The target is a conserved protein from Tepidicaulis.

Target sequence: MKFETLTLPFAASHYLVAPQGLCQAAVPHRYSPVFSAPPEALEERLLRLIKLEPGMVERLQDRDEGQHTYVQRSFFLNLPEIVTFQACAEGEGKSSIAIYSRSETALPDFGGNKYRVESWLGYLEESFETVW

Starting minibinder sequence: MREFESRLSPEVVRELREVLDRLVARGLDPALFDPAIRKFLAFARRQGYSDDDEILRFFADMLRRALDENQ

Predicted starting complex, target first:
Amino acid sequence: MKFETLTLPFAASHYLVAPQGLCQAAVPHRYSPVFSAPPEALEERLLRLIKLEPGMVERLQDRDEGQHTYVQRSFFLNLPEIVTFQACAEGEGKSSIAIYSRSETALPDFGGNKYRVESWLGYLEESFETVW
Amino acid sequence: MREFESRLSPEVVRELREVLDRLVARGLDPALFDPAIRKFLAFARRQGYSDDDEILRFFADMLRRALDENQ
Repeated sequence: MKFETLTLPFAASHYLVAPQGLCQAAVPHRYSPVFSAPPEALEERLLRLIKLEPGMVERLQDRDEGQHTYVQRSFFLNLPEIVTFQACAEGEGKSSIAIYSRSETALPDFGGNKYRVESWLGYLEESFETVW
Repeated sequence: MREFESRLSPEVVRELREVLDRLVARGLDPALFDPAIRKFLAFARRQGYSDDDEILRFFADMLRRALDENQ
């Protein structure tokens, strides 16, 4: 997928974190900080977290773009939620992250998409220094 | 829902059924509802709650609020 042209769904639950200036058609729910680490470090760290997450199913990996898409089923209703992340270069050995989690239907997610994105972002913030 | 109804107040049973009907109207497979109830009960019991009627009242309220917000 392309974050630059991403449009947010009208009805389906979703949550988007993205770097300043990346999304041209959508307004992220929160902007990514800038990390004092190369984009490959963010990518590797999230892949490590994902290996520990229960029920993560790989859907698409685009290593040239540093973009990865997974499906994880919601806890209570067992509905599929799709999460895509992309580690983005900010120059000078710095990076930022785009994370987009969304439901496939208009059924409620009970904050599951937001919780996932915020948890992954929090993991990166604990792992790397931020320079905003 | 039948496995839970004998243990719950009529009000909670009604609230759960109303929520289920709204979820089914939005495309939920109704077979997913009883497993969701079991998961919520197990989750709440691990947190120290023991009154199934109060637990499922909270569950119904949570679902209702989520449905209302997505309207």

All structures and binding effects here are computed rather than measured, and may be mistaken.

## Mutant 1

In the starting binder, R26 grazes target A106 and L107, loop residue L28 rests on L107, and A66 meets P108 and F110. The combination R26→I/L28→W/A66→M weakens predicted affinity. No reliable pose emerges. Added bulk at 28 or 66 may crowd the target loop, but the three effects cannot be separated.

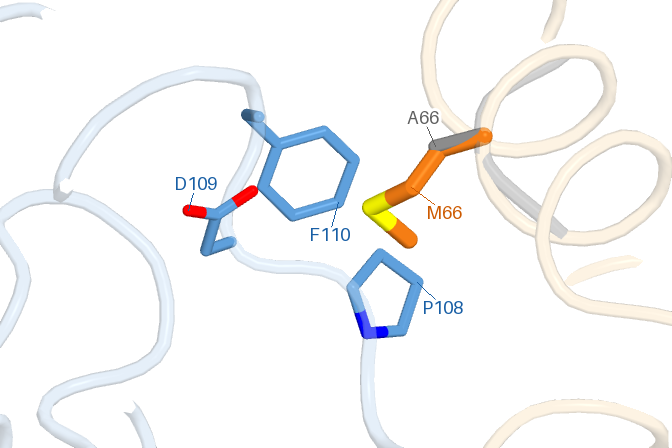
A66→M near target P108, D109 and F110, with the mutant overlaid on the earlier pose (old side chain gray, new orange, target residues blue). Here and below, any dashes link polar atoms that lie close in one sampled model; the text follows the consensus of the predictions, so the two can differ.

## Mutant 2

Binder L32, in helix 2, brushes target L77 and L79, while M62, in helix 3, lies against F110. Consider L32→D/M62→Q, which is predicted to improve binding and becomes the parent sequence. D32 lightly meets target F76 and N78, and Q62 retains F110. Binder K39 and F43 gain contact with F76, while L28 loses L107 and A66 loses F110. The binder may settle toward F76, through either substitution or both.

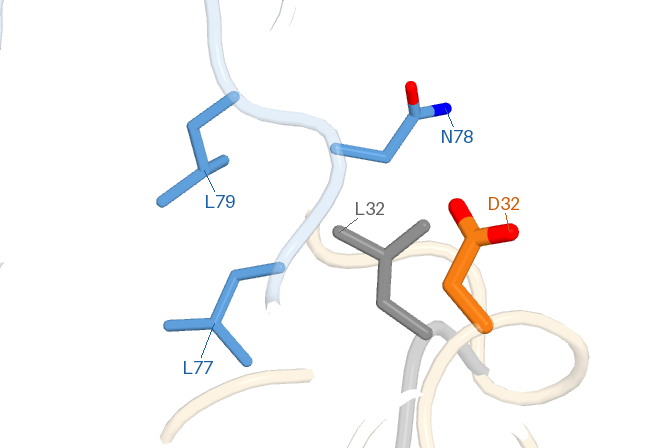
L32→D beside target L77, N78 and L79.

## Mutant 3

Binder L28 now skims target L77, and L63 rests on P108. For L28→I/L63→I, modelled binding is stronger than the parent's, and both substitutions carry forward. I28 grazes target L79, I63 reaches L77 as well as P108, and binder A66 loosens from P108. Isoleucine is similarly hydrophobic but branches nearer the backbone, so the gain plausibly reflects shape.

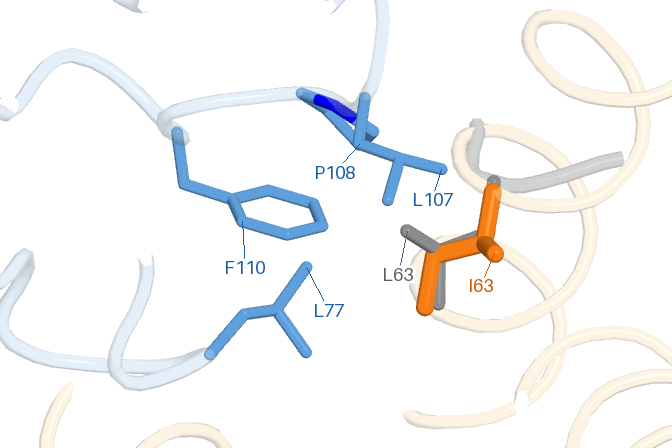
L63→I among target L77, L107, P108 and F110.

## Mutant 4

In the new parent sequence, D32 forms a hydrogen bond with target N78. The substitution D32→N greatly weakens predicted affinity. N32 only brushes N78, and binder I63 loses target L77. Since the two side chains are nearly equal in size, the likely difference is that a charged carboxylate accepts hydrogen bonds more strongly than a neutral amide.

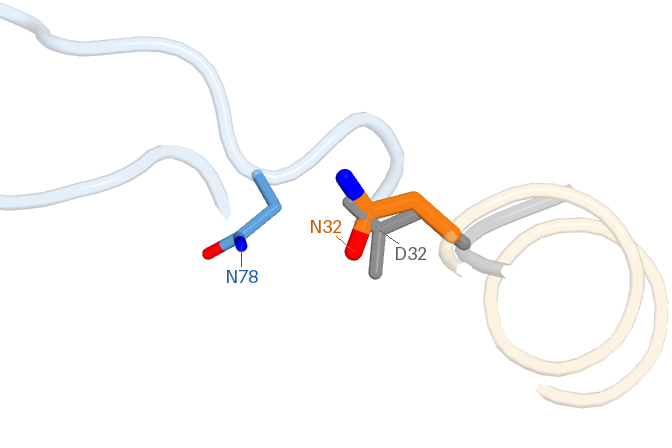
D32→N beside target N78.

## Mutant 5

Binder F43 lies against target F76, while A66 skims A106, L107 and P108. Take F43→Y/A66→M, which is expected to worsen binding sharply. The complex cannot be modelled with confidence. Methionine at 66 again accompanies a loss, suggesting limited room, although the tyrosine hydroxyl could also be costly beside a nonpolar ring.

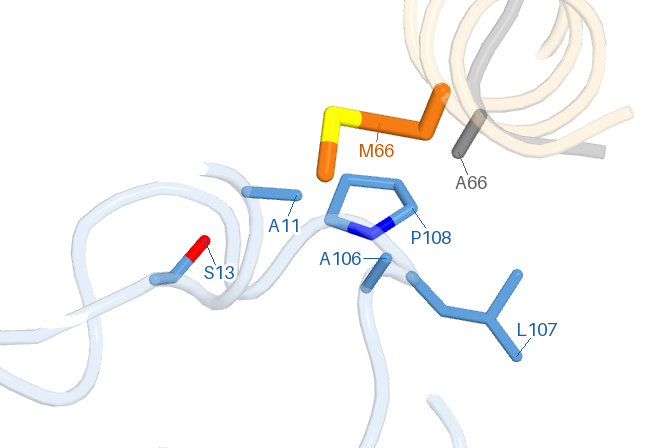
A66→M near target A11, S13, A106, L107 and P108.

## Mutant 6

Binder R26, in helix 1, has no persistent target contact at this stage. The R26→F mutant is computed to bind more strongly than the parent sequence and replaces it. F26 lies against target T105 and L107. Its ring probably covers nonpolar surface that the flexible, charged arginine leaves exposed.

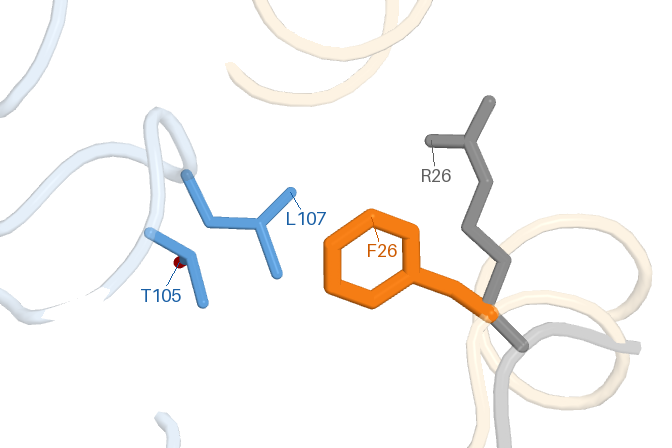
R26→F beside target T105 and L107.

## Mutant 7

F33, P35 and A44, all in binder helix 2, make no lasting contact with the target. Together, F33→A/P35→D/A44→G improve predicted affinity, and all are retained. The new residues also stay off the target, although binder I28 now sits firmly against target L79. Direct contacts do not explain the gain; a change in the helix's shape or flexibility might.

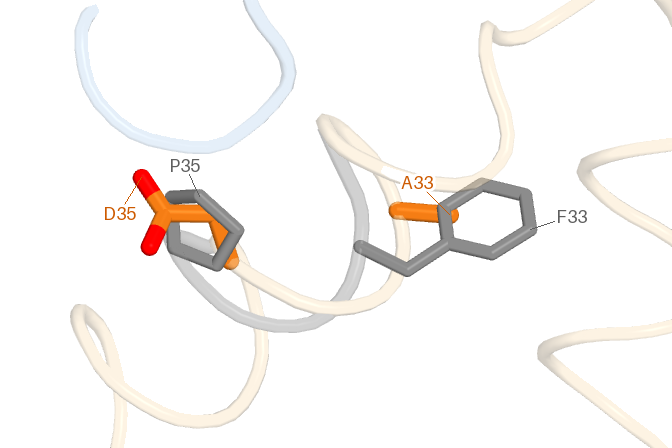
F33→A/P35→D, with no target residue near enough to draw.

## Mutant 8

Binder A36 lightly touches target F76 and L77, and I63 rests on P108 and F110. Consider A36→K/I63→A, which is predicted to make binding much worse. No dependable pose results. Lysine may force a charge against hydrophobic residues, while alanine probably gives up much of the isoleucine's contact.

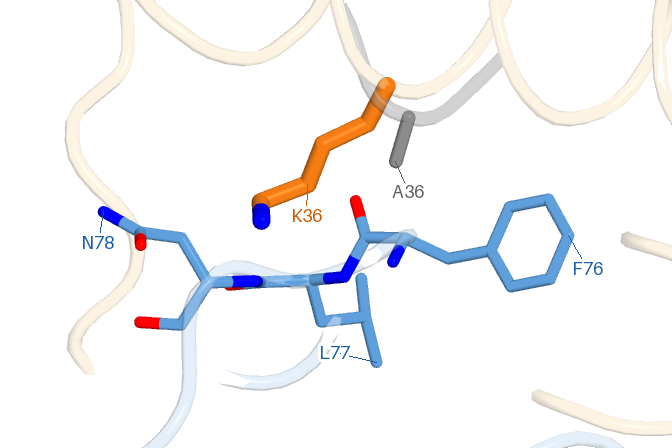
A36→K near target F76, L77 and N78, with the mutant overlaid on the earlier pose.

## Mutant 9

Binder D32 lies against target N78 and hydrogen-bonds to it, while F40 bridges F76 and F110. For D32→E/F40→Y, computed binding is far weaker than the parent's. E32 still touches N78 but lacks the hydrogen bond, and Y40 keeps both aromatic partners. Glutamate's extra methylene may misplace the carboxylate, though the tyrosine hydroxyl could share the cost.

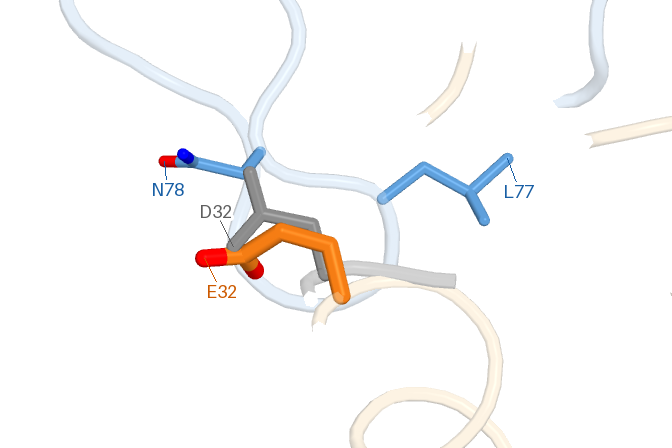
D32→E beside target L77 and N78.

## Mutant 10

Binder A36 skims target F76 and L77, one helical turn from F40, which meets F76 and F110. The pair A36→Y/F40→L severely weakens predicted affinity. The binder's placement becomes uncertain. Tyrosine may be too large at 36, and leucine may fill the space between the target's rings poorly.

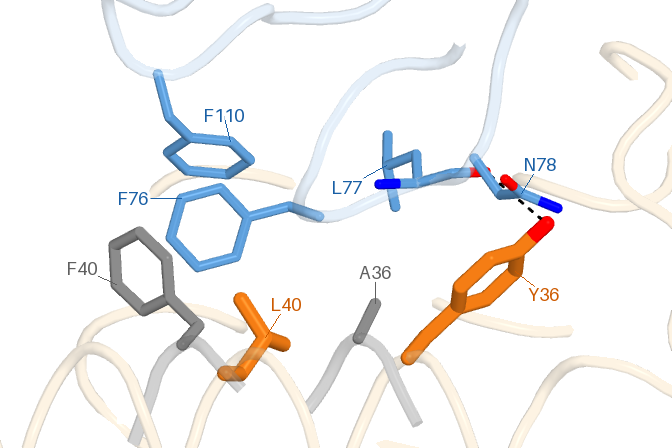
A36→Y/F40→L near target F76, L77, N78 and F110.

## Mutant 11

Binder R2 has no regular target partner, A36 brushes target F76 and L77, and I63 contacts P108 and F110. Take R2→D/A36→M/I63→L, which is expected to worsen binding. D2 stays off the target, and L63 keeps both partners. Binder M36, L63 and I28 all engage target L77, but D32 fits less closely against N78. The added hydrophobic contact may come at the expense of that polar pairing.

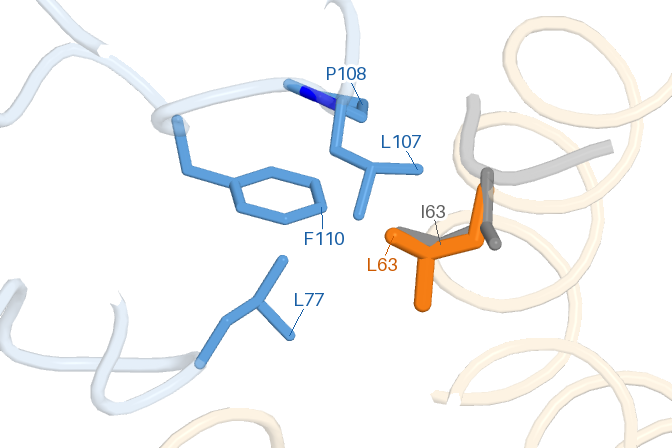
I63→L among target L77, L107, P108 and F110.

## Mutant 12

Binder L23 rests on target L107, and I28 spans L79 and L107. Modelled binding of L23→Y/I28→L is much weaker than that of the parent sequence. Y23 moves to target L77 and hydrogen-bonds to its backbone, while L28 keeps only L79. Binder F26 also loses T105, and I63 loses F110. The new bond apparently cannot repay a looser hold on the target's T105–F110 loop.

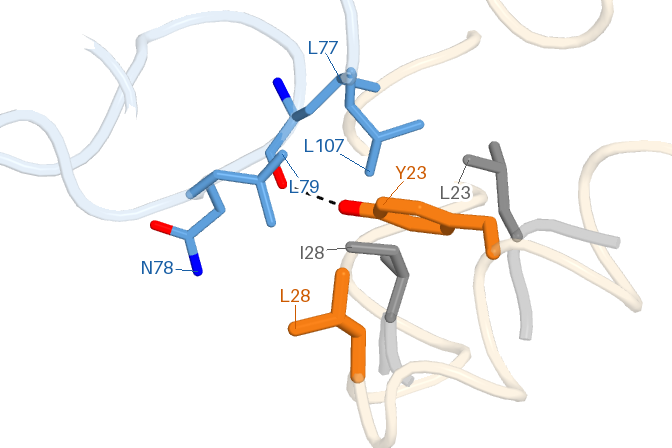
L23→Y/I28→L near target L77, N78, L79 and L107.

## Mutant 13

The parent's L23, in helix 1, makes a hydrophobic contact with target L107. On its own, L23→E greatly reduces predicted affinity. No trustworthy pose remains. A carboxylate here would probably have to shed water without gaining a polar partner.

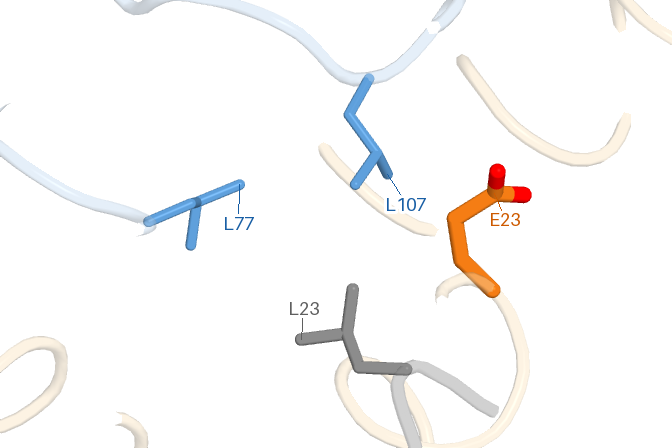
L23→E near target L77 and L107.

## Mutant 14

Binder D32 hydrogen-bonds to target N78, A36 grazes F76 and L77, and A66 skims A106, L107 and P108. Consider D32→L/A36→F/A66→L, which is computed to impair binding severely. The binder cannot be reliably placed. Leucine's side chain cannot supply the hydrogen bond, and replacing both alanines with larger residues may hold the surfaces apart.

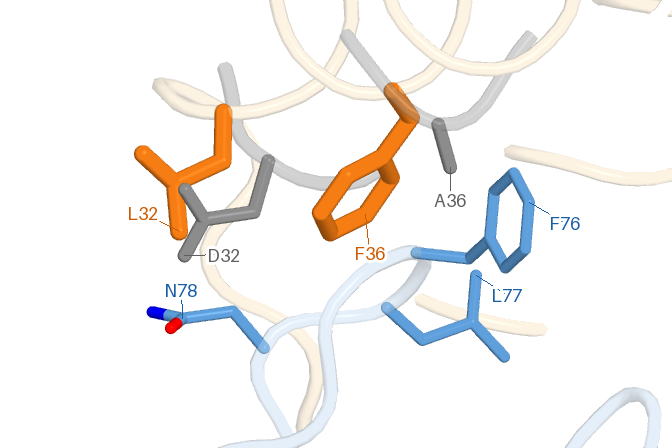
D32→L/A36→F near target F76, L77 and N78.

## Mutant 15

Binder L23 and I28 share target L107, and I28 also meets L79. For L23→F/I28→K, predicted binding falls far below the parent's. F23 retains L107, but K28 finds no stable partner, and binder D32 loses both its hydrogen bond and its close fit with N78. Lysine seems the likelier cause, though it is not tested alone.

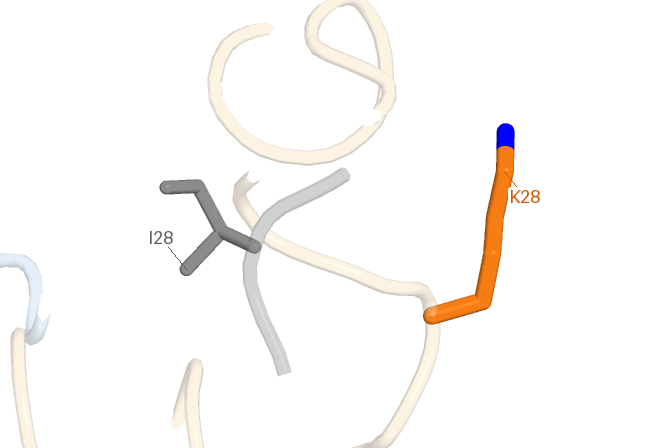
I28→K, with the old binder overlaid on the new pose and no target residue near enough to draw.

## Mutant 16

Binder F40 contacts target F76 and F110, while A66 lightly meets A106, L107 and P108. The pair F40→Y/A66→D sharply lowers predicted affinity. Y40 keeps both rings and D66 presses against P108, so lost contacts do not explain the result. Burying a hydroxyl or a charge against nonpolar surface is a plausible cause.

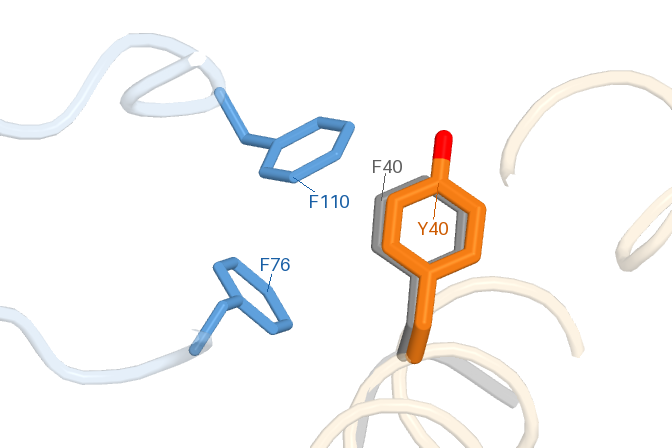
F40→Y beside target F76 and F110.

## What the target wants

The best design is mutant 7, which carries R26→F/L28→I/L32→D/F33→A/P35→D/A44→G/M62→Q/L63→I. It is predicted to bind far better than the starting sequence, with a confidently modelled interface.

Final sequence: MREFESRLSPEVVRELREVLDRLVAFGIDPADADDAIRKFLAFGRRQGYSDDDEILRFFADQIRRALDENQ

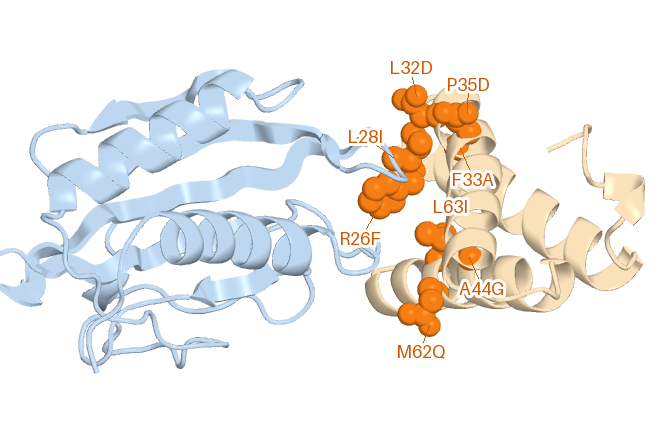
The final complex, with the target pale blue, the binder pale orange and side chains that differ from the start as orange spheres.

The predictions favor a largely hydrophobic binder face across two target segments, F75–L79 and T105–F110. Binder L23, F26, I28 and L67 gather around target L107, with F26 extending to T105 and I28 to L79. Binder F40 and F43 meet target F76, while F40, F58, F59, Q62 and I63 surround F110. I63 also covers target P108, and binder N70 meets A106. Hydrogen bonds run from binder K39 to the backbone of target F75, and from binder D32 to target N78.

Single substitutions give the clearest preferences: phenylalanine over arginine at 26, leucine over glutamate at 23, and aspartate over asparagine at 32. Combined substitutions suggest, less firmly, isoleucine at 28 and 63, phenylalanine at 40, and alanine at 36 and 66. The predictions argue against enlarging those alanines, placing charges against the hydrophobic patches, or adding contacts at the cost of the hold on target N78 and L107.